# Reshaping a minibinder against a folate-pathway diphosphokinase

A valine on a surface loop sits at the middle of this site, with binder side chains gathered around it. It belongs to the target, 2-amino-4-hydroxy-6-hydroxymethyldihydropteridine diphosphokinase from Alteromonadales, and the binder is an 80-residue helical miniprotein. All structures and binding outcomes here are computed predictions, and none comes from an experiment.

Target sequence: MAEIYISIGSNIERERHFQNGLRALIERFPDYRHSNVYESEPVGFSGRNFFNSVFAATTSLNVEQVCQILKQIEHDNGRTRGDKKFSPRTLDLDLLMYDDLICELPAQLPRDEITKNAFVLLPLSEVAAQVKHPVVGETIQTIWQNYHNPSQKLWKVEL

Starting binder: MSKKEKKEKELKKLYKKFQKLYKKAMKARKKGSSKYNEILDKAYKVLRKAIRRFSKLSPEARKILRKMRKQISEGYSLRR

Predicted complex (target, then binder):
């Protein structure tokens, strides 16, 4: 069994797509927890605010299987045309950690955003406080307690 | 040269690269430069590579990696 942590983000029809994404995750990973939901300002560009949360689960699936499931859920929650035009991405699901694995494929684990972005780090700290970051070696709680980046504004929301 | 000795040399090269980046980050922080986080992130990526490739190499490798980890943790606590 492996412990996995998945970032959920949405900034287009975000309540609907976030709720649909969460429901699909619960169906595929029923042994789960999730963080509070946060609204955040986009980092590095102008745009709509995001809803962000972290979903944690215990699974018997391997990294490749987990990544395939996340891609399928994203696809099911995006607009897809048969002509392969670019559909808006309405749901972002990113595998943040799979146990203590450090790898680049099929996903970058641990994901670099964990230590960079408050909209990942804060919700991750709610479900993985005592987990050690595989590269940094500190607990996620400690990394969050030392985090300071006033340019990244976020606040809890109720859905 | 043994496989272990080659890996130890590679780790020492990454360690030197990391120390150079970490010192550069600390200088940027002292000057209040907007590049502090960028340079610190480059140091993190060197640490990531070193941990992935050499964490089981030897007790001496683990000591080097612990020092780099401590420095990264310290660097994150100094972000402003």
């Amino acid at each position: 069994m492996a412990e996995i942590y998945i970032s959920i983000g949405s900034n287009i029809e975000r309540e609907r797509h976030f709720q649909n994404g969460l429901r699909a995750l619960i169906e595929r990973f029923p042994d789960y927890r999730h963080s509070n939901v946060y609204e955040s300002e986009p980092v590095g560009f102008s745009g709509r605010n995001f809803f962000n949360s972290v979903f944690a689960a215990t699974t018997s699936l391997n990294v490749e299987q987990v990544c395939q499931i996340l891609k399928q859920i994203e696809h099911d929650n995006g607009r897809t045309r048969g002509d392969k035009k670019f559909s808006p991405r309405t749901l972002d699901l990113d595998l943040l950690m799979y146990d203590d694995l450090i790898c680049e494929l099929p996903a970058q684990l641990p994901r670099d955003e964990i230590t960079k972005n408050a909209f990942v780090l804060l919700p991750l700290s709610e479900v993985a406080a005592q987990v050690k970051h595989p590269v940094v070696g500190e607990t996620i709680q400690t990394i969050w307690q030392n985090y300071h980046n006033p340019s990244q504004k976020l606040w809890k929301v109720e859905l | 040269m043994s496989k272990k000795e080659k890996k130890e040399k590679e780790l020492k090269k990454l360690y030197k690269k990391f120390q150079k980046l970490y010192k550069k980050a600390m200088k940027a922080r002292k000057k209040g430069s907007s590049k502090y986080n960028e340079i610190l992130d480059k140091a993190y990526k060197v640490l990531r590579k070193a941990i992935r490739r050499f964490s089981k190499l030897s007790p001496e490798a683990r000591k080097i990696l612990r020092k780099m980890r401590k420095q990264i943790s310290e660097g994150y606590s100094l972000r402003r």

Binder helix 2 lies against target V135 and I102 and reaches target K116. Helix 3 covers target V136 and T115, and the binder's tail continues toward target Y147. Every replacement is in the binder, and each mutant is made from, and compared with, the best design so far.

## Y44G and S77N

The mutant carrying Y44G and S77N is predicted to bind far worse than the starting design. Y44 on helix 2 originally rests against target H133, V135 and V136, and S77 on helix 3 meets target N146. The mutant cannot be placed reliably. Glycine removes the ring and tends to loosen helices, a plausible cause, though the two replacements are not separated.

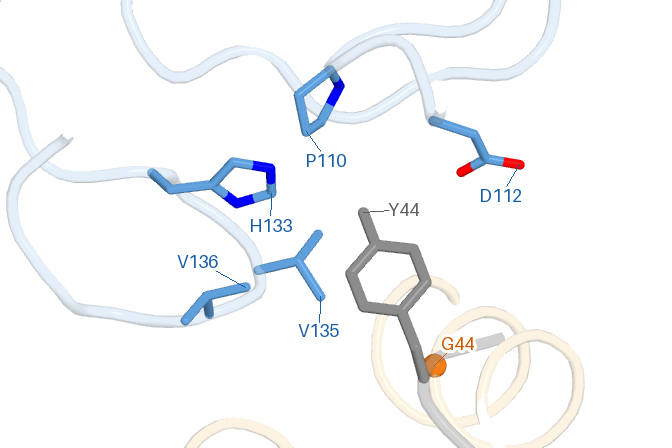
Y44G beside target H133, V135 and V136, with the old side chain in gray, the new residue in orange and target residues in blue. These views use one predicted model apiece and draw its polar contacts as dashes; the text goes by what most predictions agree on, which may be fewer bonds.

## D41K and R69Y

With D41K and R69Y, predicted binding is much worse. D41 on helix 2 normally forms a salt bridge with target K116, while R69 on helix 3 hydrogen-bonds to the backbone of target P134 and V135. No convincing complex emerges. Lysine would face a like charge, and tyrosine probably cannot reproduce arginine's bonds.

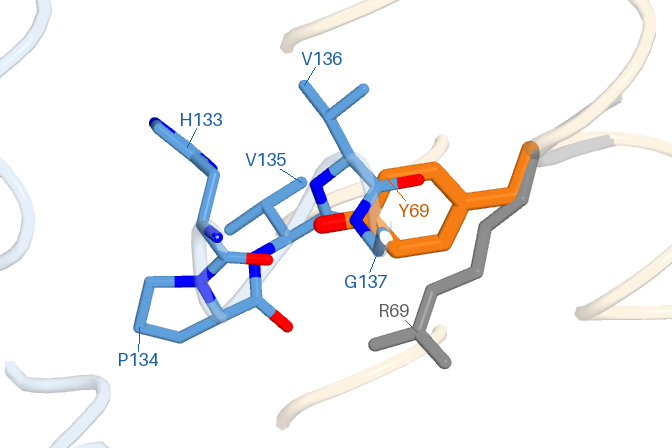
R69Y, overlaid on the earlier pose, near target P134, V135 and V136.

## I51R and S77E

Pairing I51R with S77E also gives a far worse prediction. Before the change, I51 on helix 2 lies against target I102 and S77 against target N146; afterward the binding mode is uncertain. A charge may be costly at the greasy I102 contact, but the glutamate could contribute too.

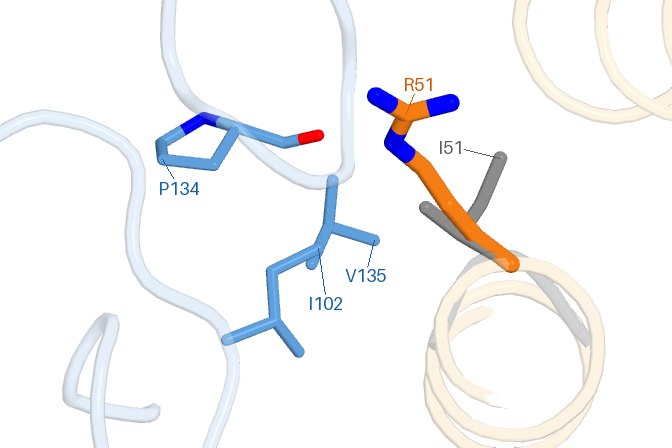
I51R, superimposed on the earlier pose, with target I102, P134 and V135.

## R79Q

R79Q alone is predicted to bind far worse. In the binder's tail, arginine hydrogen-bonds to the backbone of target T115 and leans on Y147, whereas glutamine only grazes target T115 and H148. Binder Y76 also loses its hydrogen bond to T115, although I51 gains contact with target V135. Glutamine seems too short to hold the tail in place.

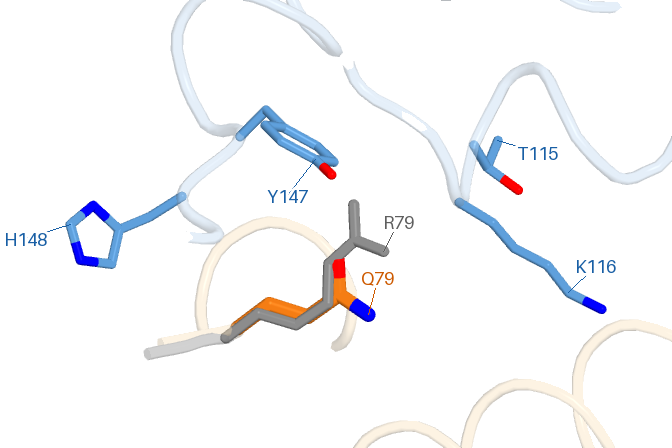
R79Q among target T115, K116, Y147 and H148.

## R48K and R52V

Two helix 2 replacements, R48K and R52V, make predicted binding worse. R48 bonds to the backbone of target C103, L109 and P110 and pairs with E104. Of these, lysine keeps only the P110 bond, pairing with target D112 instead. Valine at 52 retains target I102 and adds C103 and E104. Elsewhere, binder D41 loses its salt bridge and R69 part of its hold on the valine loop, so the cost may be spread out.

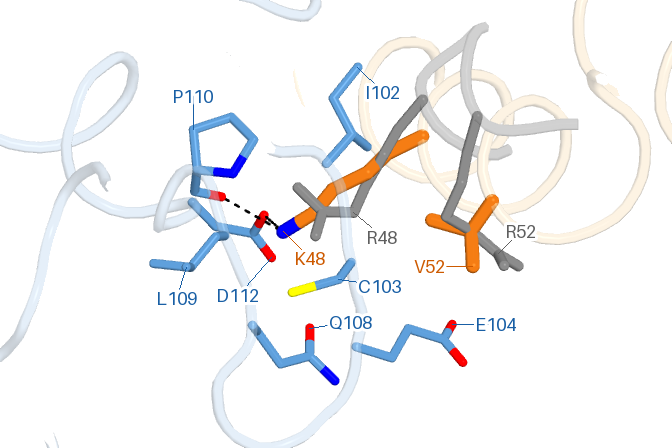
R48K and R52V facing target I102, C103, E104, P110 and D112.

## R48V and S73Y

The R48V and S73Y mutant is expected to bind much worse. Valine cannot make R48's polar contacts, and tyrosine puts a bulky ring on helix 3 where serine hydrogen-bonds to target E138. Without a dependable model of the complex, this pair alone cannot tell us which matters.

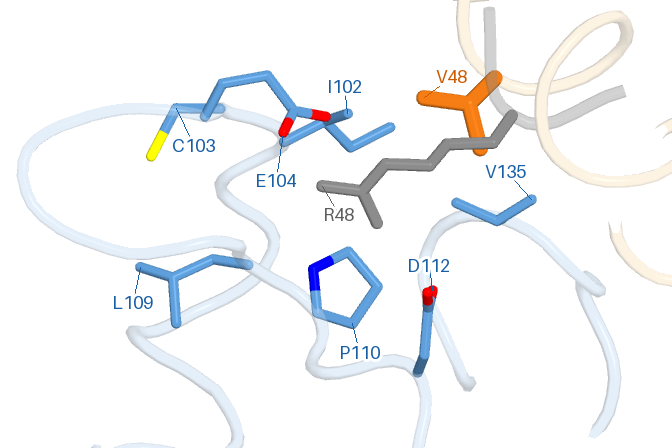
R48V with target C103, E104, L109, P110 and V135.

## R52Y

On its own, R52Y is predicted to bind worse. The ring keeps arginine's contact with target I102 and spreads onto C103 and E104. Across the interface, however, binder R69 loses contact with target V136, Y76 its bond to target T115, and S77 its contact with target N146. Extra packing here may come at the expense of how helix 3 sits.

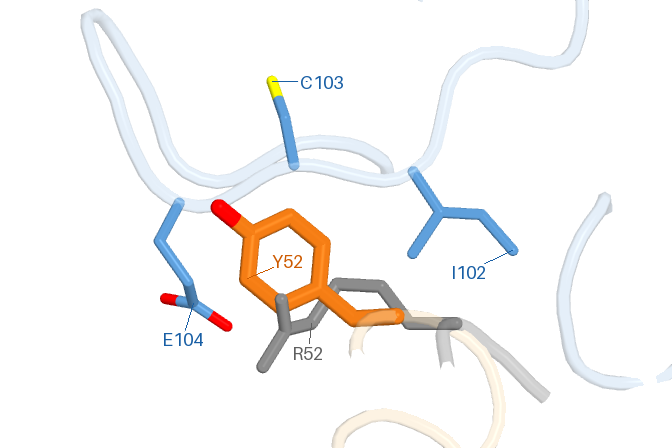
R52Y next to target I102, C103 and E104.

## Y76I

On its own, Y76I is predicted to bind better, and it is carried forward in the best design so far. On helix 3, isoleucine keeps tyrosine's packing against target T115 and V136 but gives up the hydrogen bond to T115. Binder S73 also lets go of target E138, and Y44 of target V136. These losses do not explain the gain; perhaps a compact aliphatic side chain simply fits better between threonine and valine.

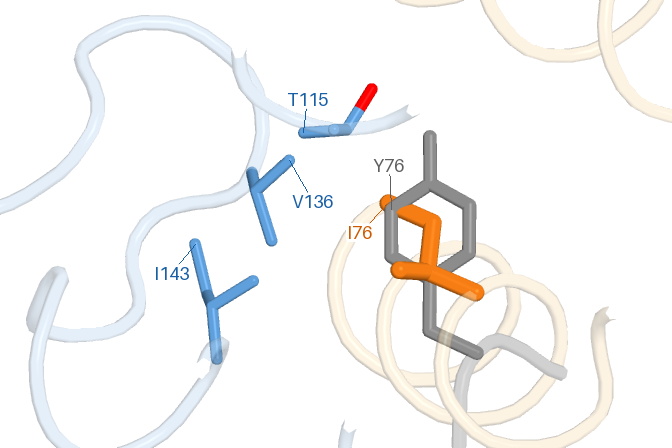
Y76I beside target T115, V136 and I143.

## R48W and S77Q

Adding R48W and S77Q to the Y76I design makes predicted binding far worse. Tryptophan spreads over target I102, C103, E104, Q108 and V135, but of arginine's polar contacts it keeps only the L109 backbone bond. Glutamine meets target N146 more fully than serine does. Binder R69 meanwhile slips off target V136 and G137, suggesting that the added bulk disturbs the fit at the valine loop.

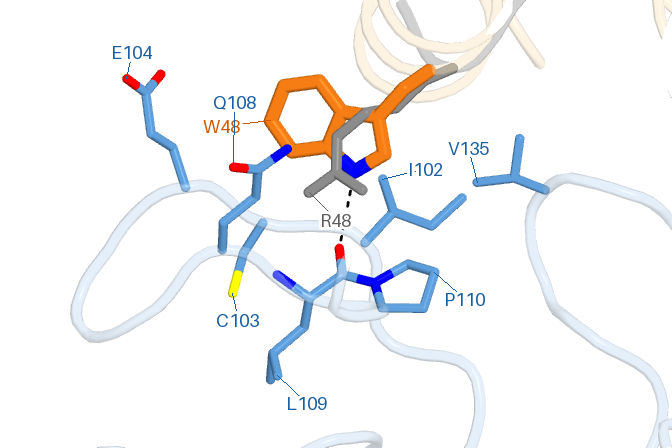
R48W against target I102, E104, Q108, L109 and V135.

## K45H and R69V

Much worse binding is predicted for K45H with R69V. K45 on helix 2 only brushes target D112, whereas R69 bonds to the backbone of target P134 and V135 and lies along V136 and G137. The mutant finds no trustworthy placement. Valine's side chain has neither the reach nor the hydrogen-bond donors, making it the likelier cause.

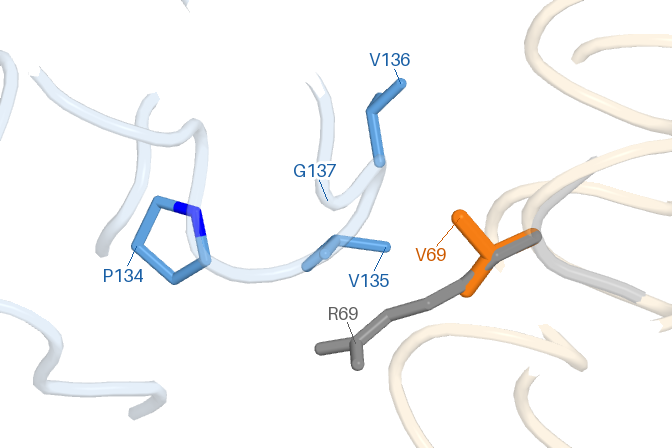
R69V, laid over the earlier pose, with target P134 through G137.

## R69Q and R79Y

Together, R69Q and R79Y are predicted to bind far worse. Glutamine retains the backbone bond to target V135 and contact with V136, but loses P134 and G137. Tyrosine rests on target T115 without arginine's backbone bond. Both positions give up a bond to the target's main chain, and either loss could matter.

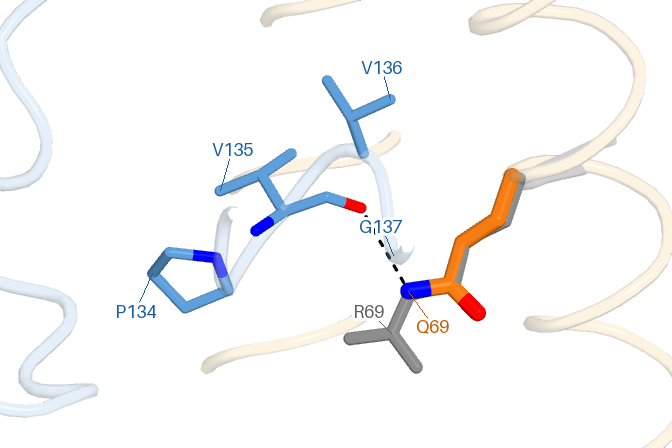
R69Q alongside target P134, V135, V136 and G137.

## R48V

R48V by itself leaves predicted binding about the same and is not kept. Valine holds on to target V135 while shedding the I102 contact, the backbone bonds and the E104 salt bridge. Arginine's network thus appears dispensable, perhaps because it only just repays the cost of taking a charge out of water. This casts suspicion on S73Y in the earlier pair, although that mutant still had Y76.

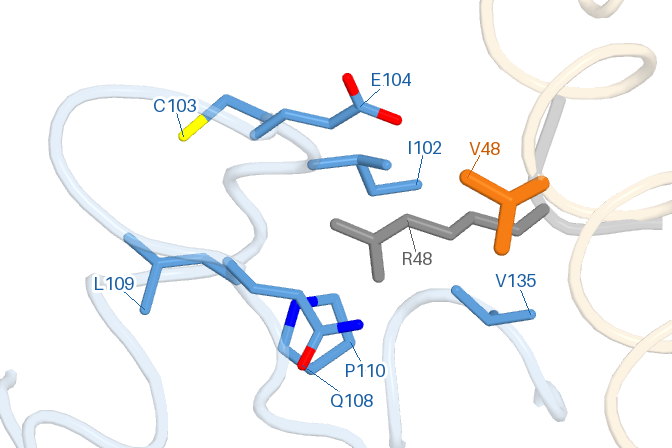
R48V near target I102, E104, P110 and V135.

## D41A and R52K

Modelled binding is far worse with D41A and R52K. Alanine removes the charge that pairs with target K116, and lysine replaces the arginine lying on target I102. The mutant's position is unresolved. Losing the salt bridge is a reasonable explanation, but R52Y has shown that position 52 is sensitive too.

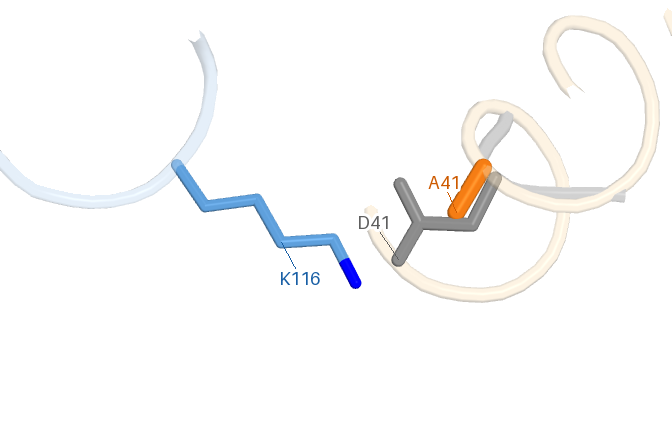
D41A, overlaid on the earlier pose, opposite target K116.

## R48H and I76Q

The mutant with R48H and I76Q is predicted to bind much worse. Histidine stays against target I102 and V135 and hydrogen-bonds to E104 and the L109 backbone. Glutamine leaves target V136 and only skims T115 and N146 through H148. Since position 48 tolerates valine, the lost nonpolar packing at 76 is the stronger suspect, though histidine may have its own cost.

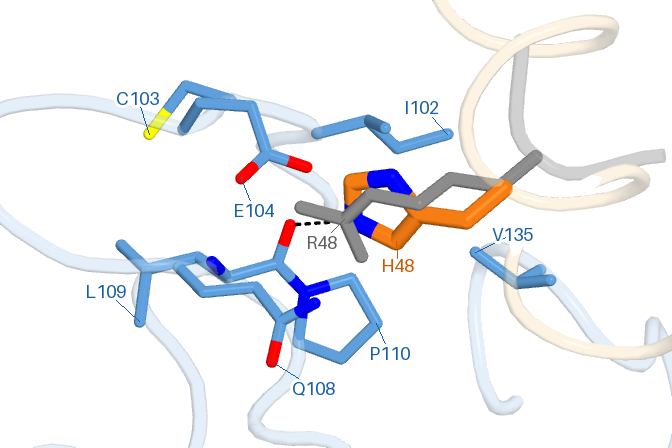
R48H among target I102, E104, L109 and V135.

## R80S

R80S makes no appreciable difference to predicted binding, so the best design so far stands. The terminal arginine has only a glancing contact with target N149, and serine is similarly loose near H148 and N149. Neither side chain seems to contribute much.

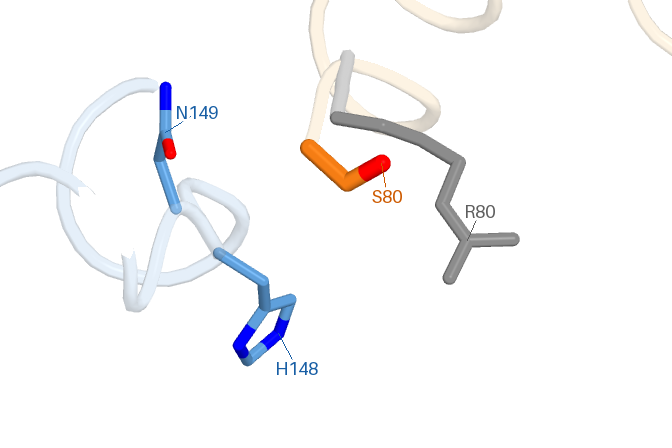
R80S near target H148 and N149.

## K20P and L47F

Combining K20P with L47F yields far worse predicted binding. K20 on helix 1 has no lasting contact with the target, while L47 on helix 2 sits against target V135. No reliable complex is obtained. Proline may break helix 1, phenylalanine may crowd the valine, or both.

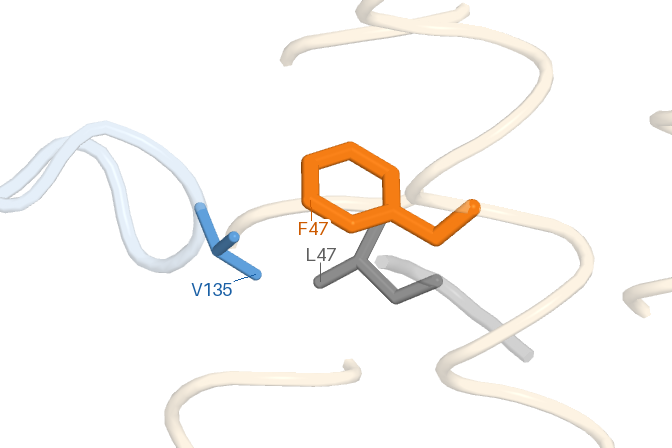
L47F beside target V135.

## I51T and R69A

For I51T with R69A, the prediction is again much worse. I51 spans target I102 and V135, and R69 runs along target P134 through G137. The mutant has no well-defined binding mode. Threonine offers less nonpolar surface and alanine has no side-chain donors, so both could loosen the hold around V135.

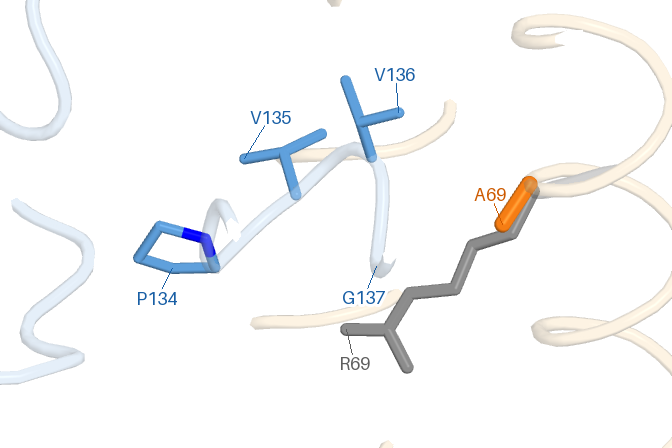
R69A, superimposed on the earlier pose, with target P134 through G137.

## S55R and R80Q

The mutant carrying S55R and R80Q is predicted to bind better, and both replacements are kept. S55, in the loop after helix 2, makes no persistent target contact. Arginine there reaches target D100, forming a salt bridge and a backbone hydrogen bond, and lies across I102. Q80 firms up a glancing contact with target N149 into a backbone hydrogen bond. Binder K45 also pairs with target D112, and R79 settles against target K116. The new reach to D100 is an attractive explanation, but neither replacement is tested alone.

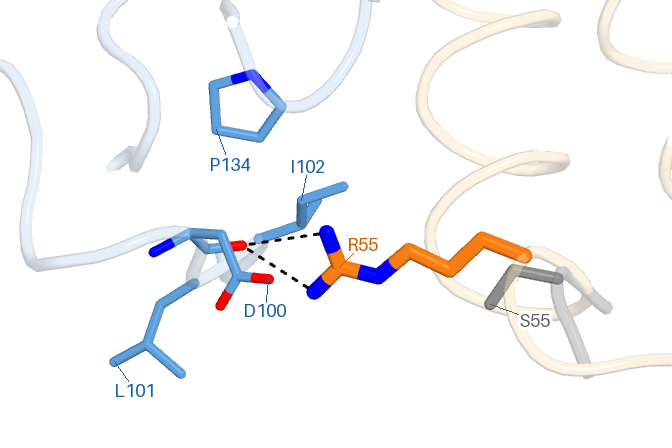
S55R with target D100, L101, I102 and P134.

## The design with S55R, Y76I and R80Q

The best design overall carries S55R, Y76I and R80Q. It is predicted to bind far better than the start, and its interface is modelled with confidence.

Final binder: MSKKEKKEKELKKLYKKFQKLYKKAMKARKKGSSKYNEILDKAYKVLRKAIRRFRKLSPEARKILRKMRKQISEGISLRQ

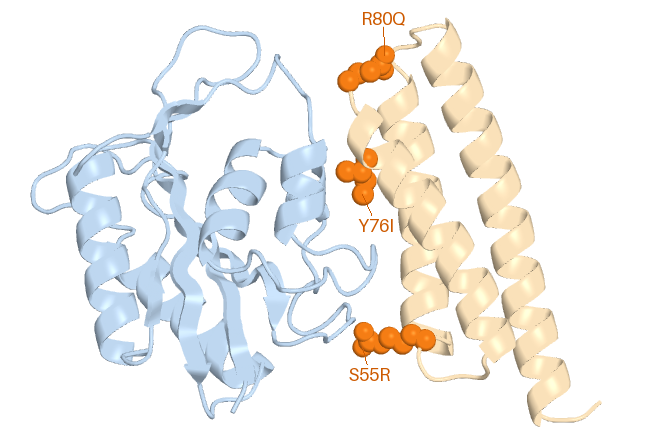
The whole final complex, with the target in pale blue, the binder in pale orange and the side chains of S55R, Y76I and R80Q as orange spheres.

## What this target wants from a binder

The predictions favor a nonpolar center over the target's loops. Binder Y44, L47 and I51 surround target V135, I51 also meets target I102, and I72 and I76 cover target V136. The clearest evidence is at 76, where isoleucine outperforms tyrosine.

Around that center, they favor long hydrogen-bond donors that reach the target's backbone: R79 at target T115, R69 at target P134 and V135, and R55 at target D100, accompanied by Q80 in the tail. Only R79 is supported by a single replacement, although every mutant lacking R69 fares far worse. Complementary charges complete the rim, with binder D41 facing target K116 and K45 facing target D112.

The predictions argue against glutamine at 79 and tyrosine at 52. Less directly, from paired replacements, they discourage polar residues at 51 and 76, large rings at 47, 48 and 73, loss of the acid at 41, and glycine or proline within the helices. Position 48 does about as well with valine as with arginine, so a richly bonded side chain is not necessarily one that predicted binding depends on.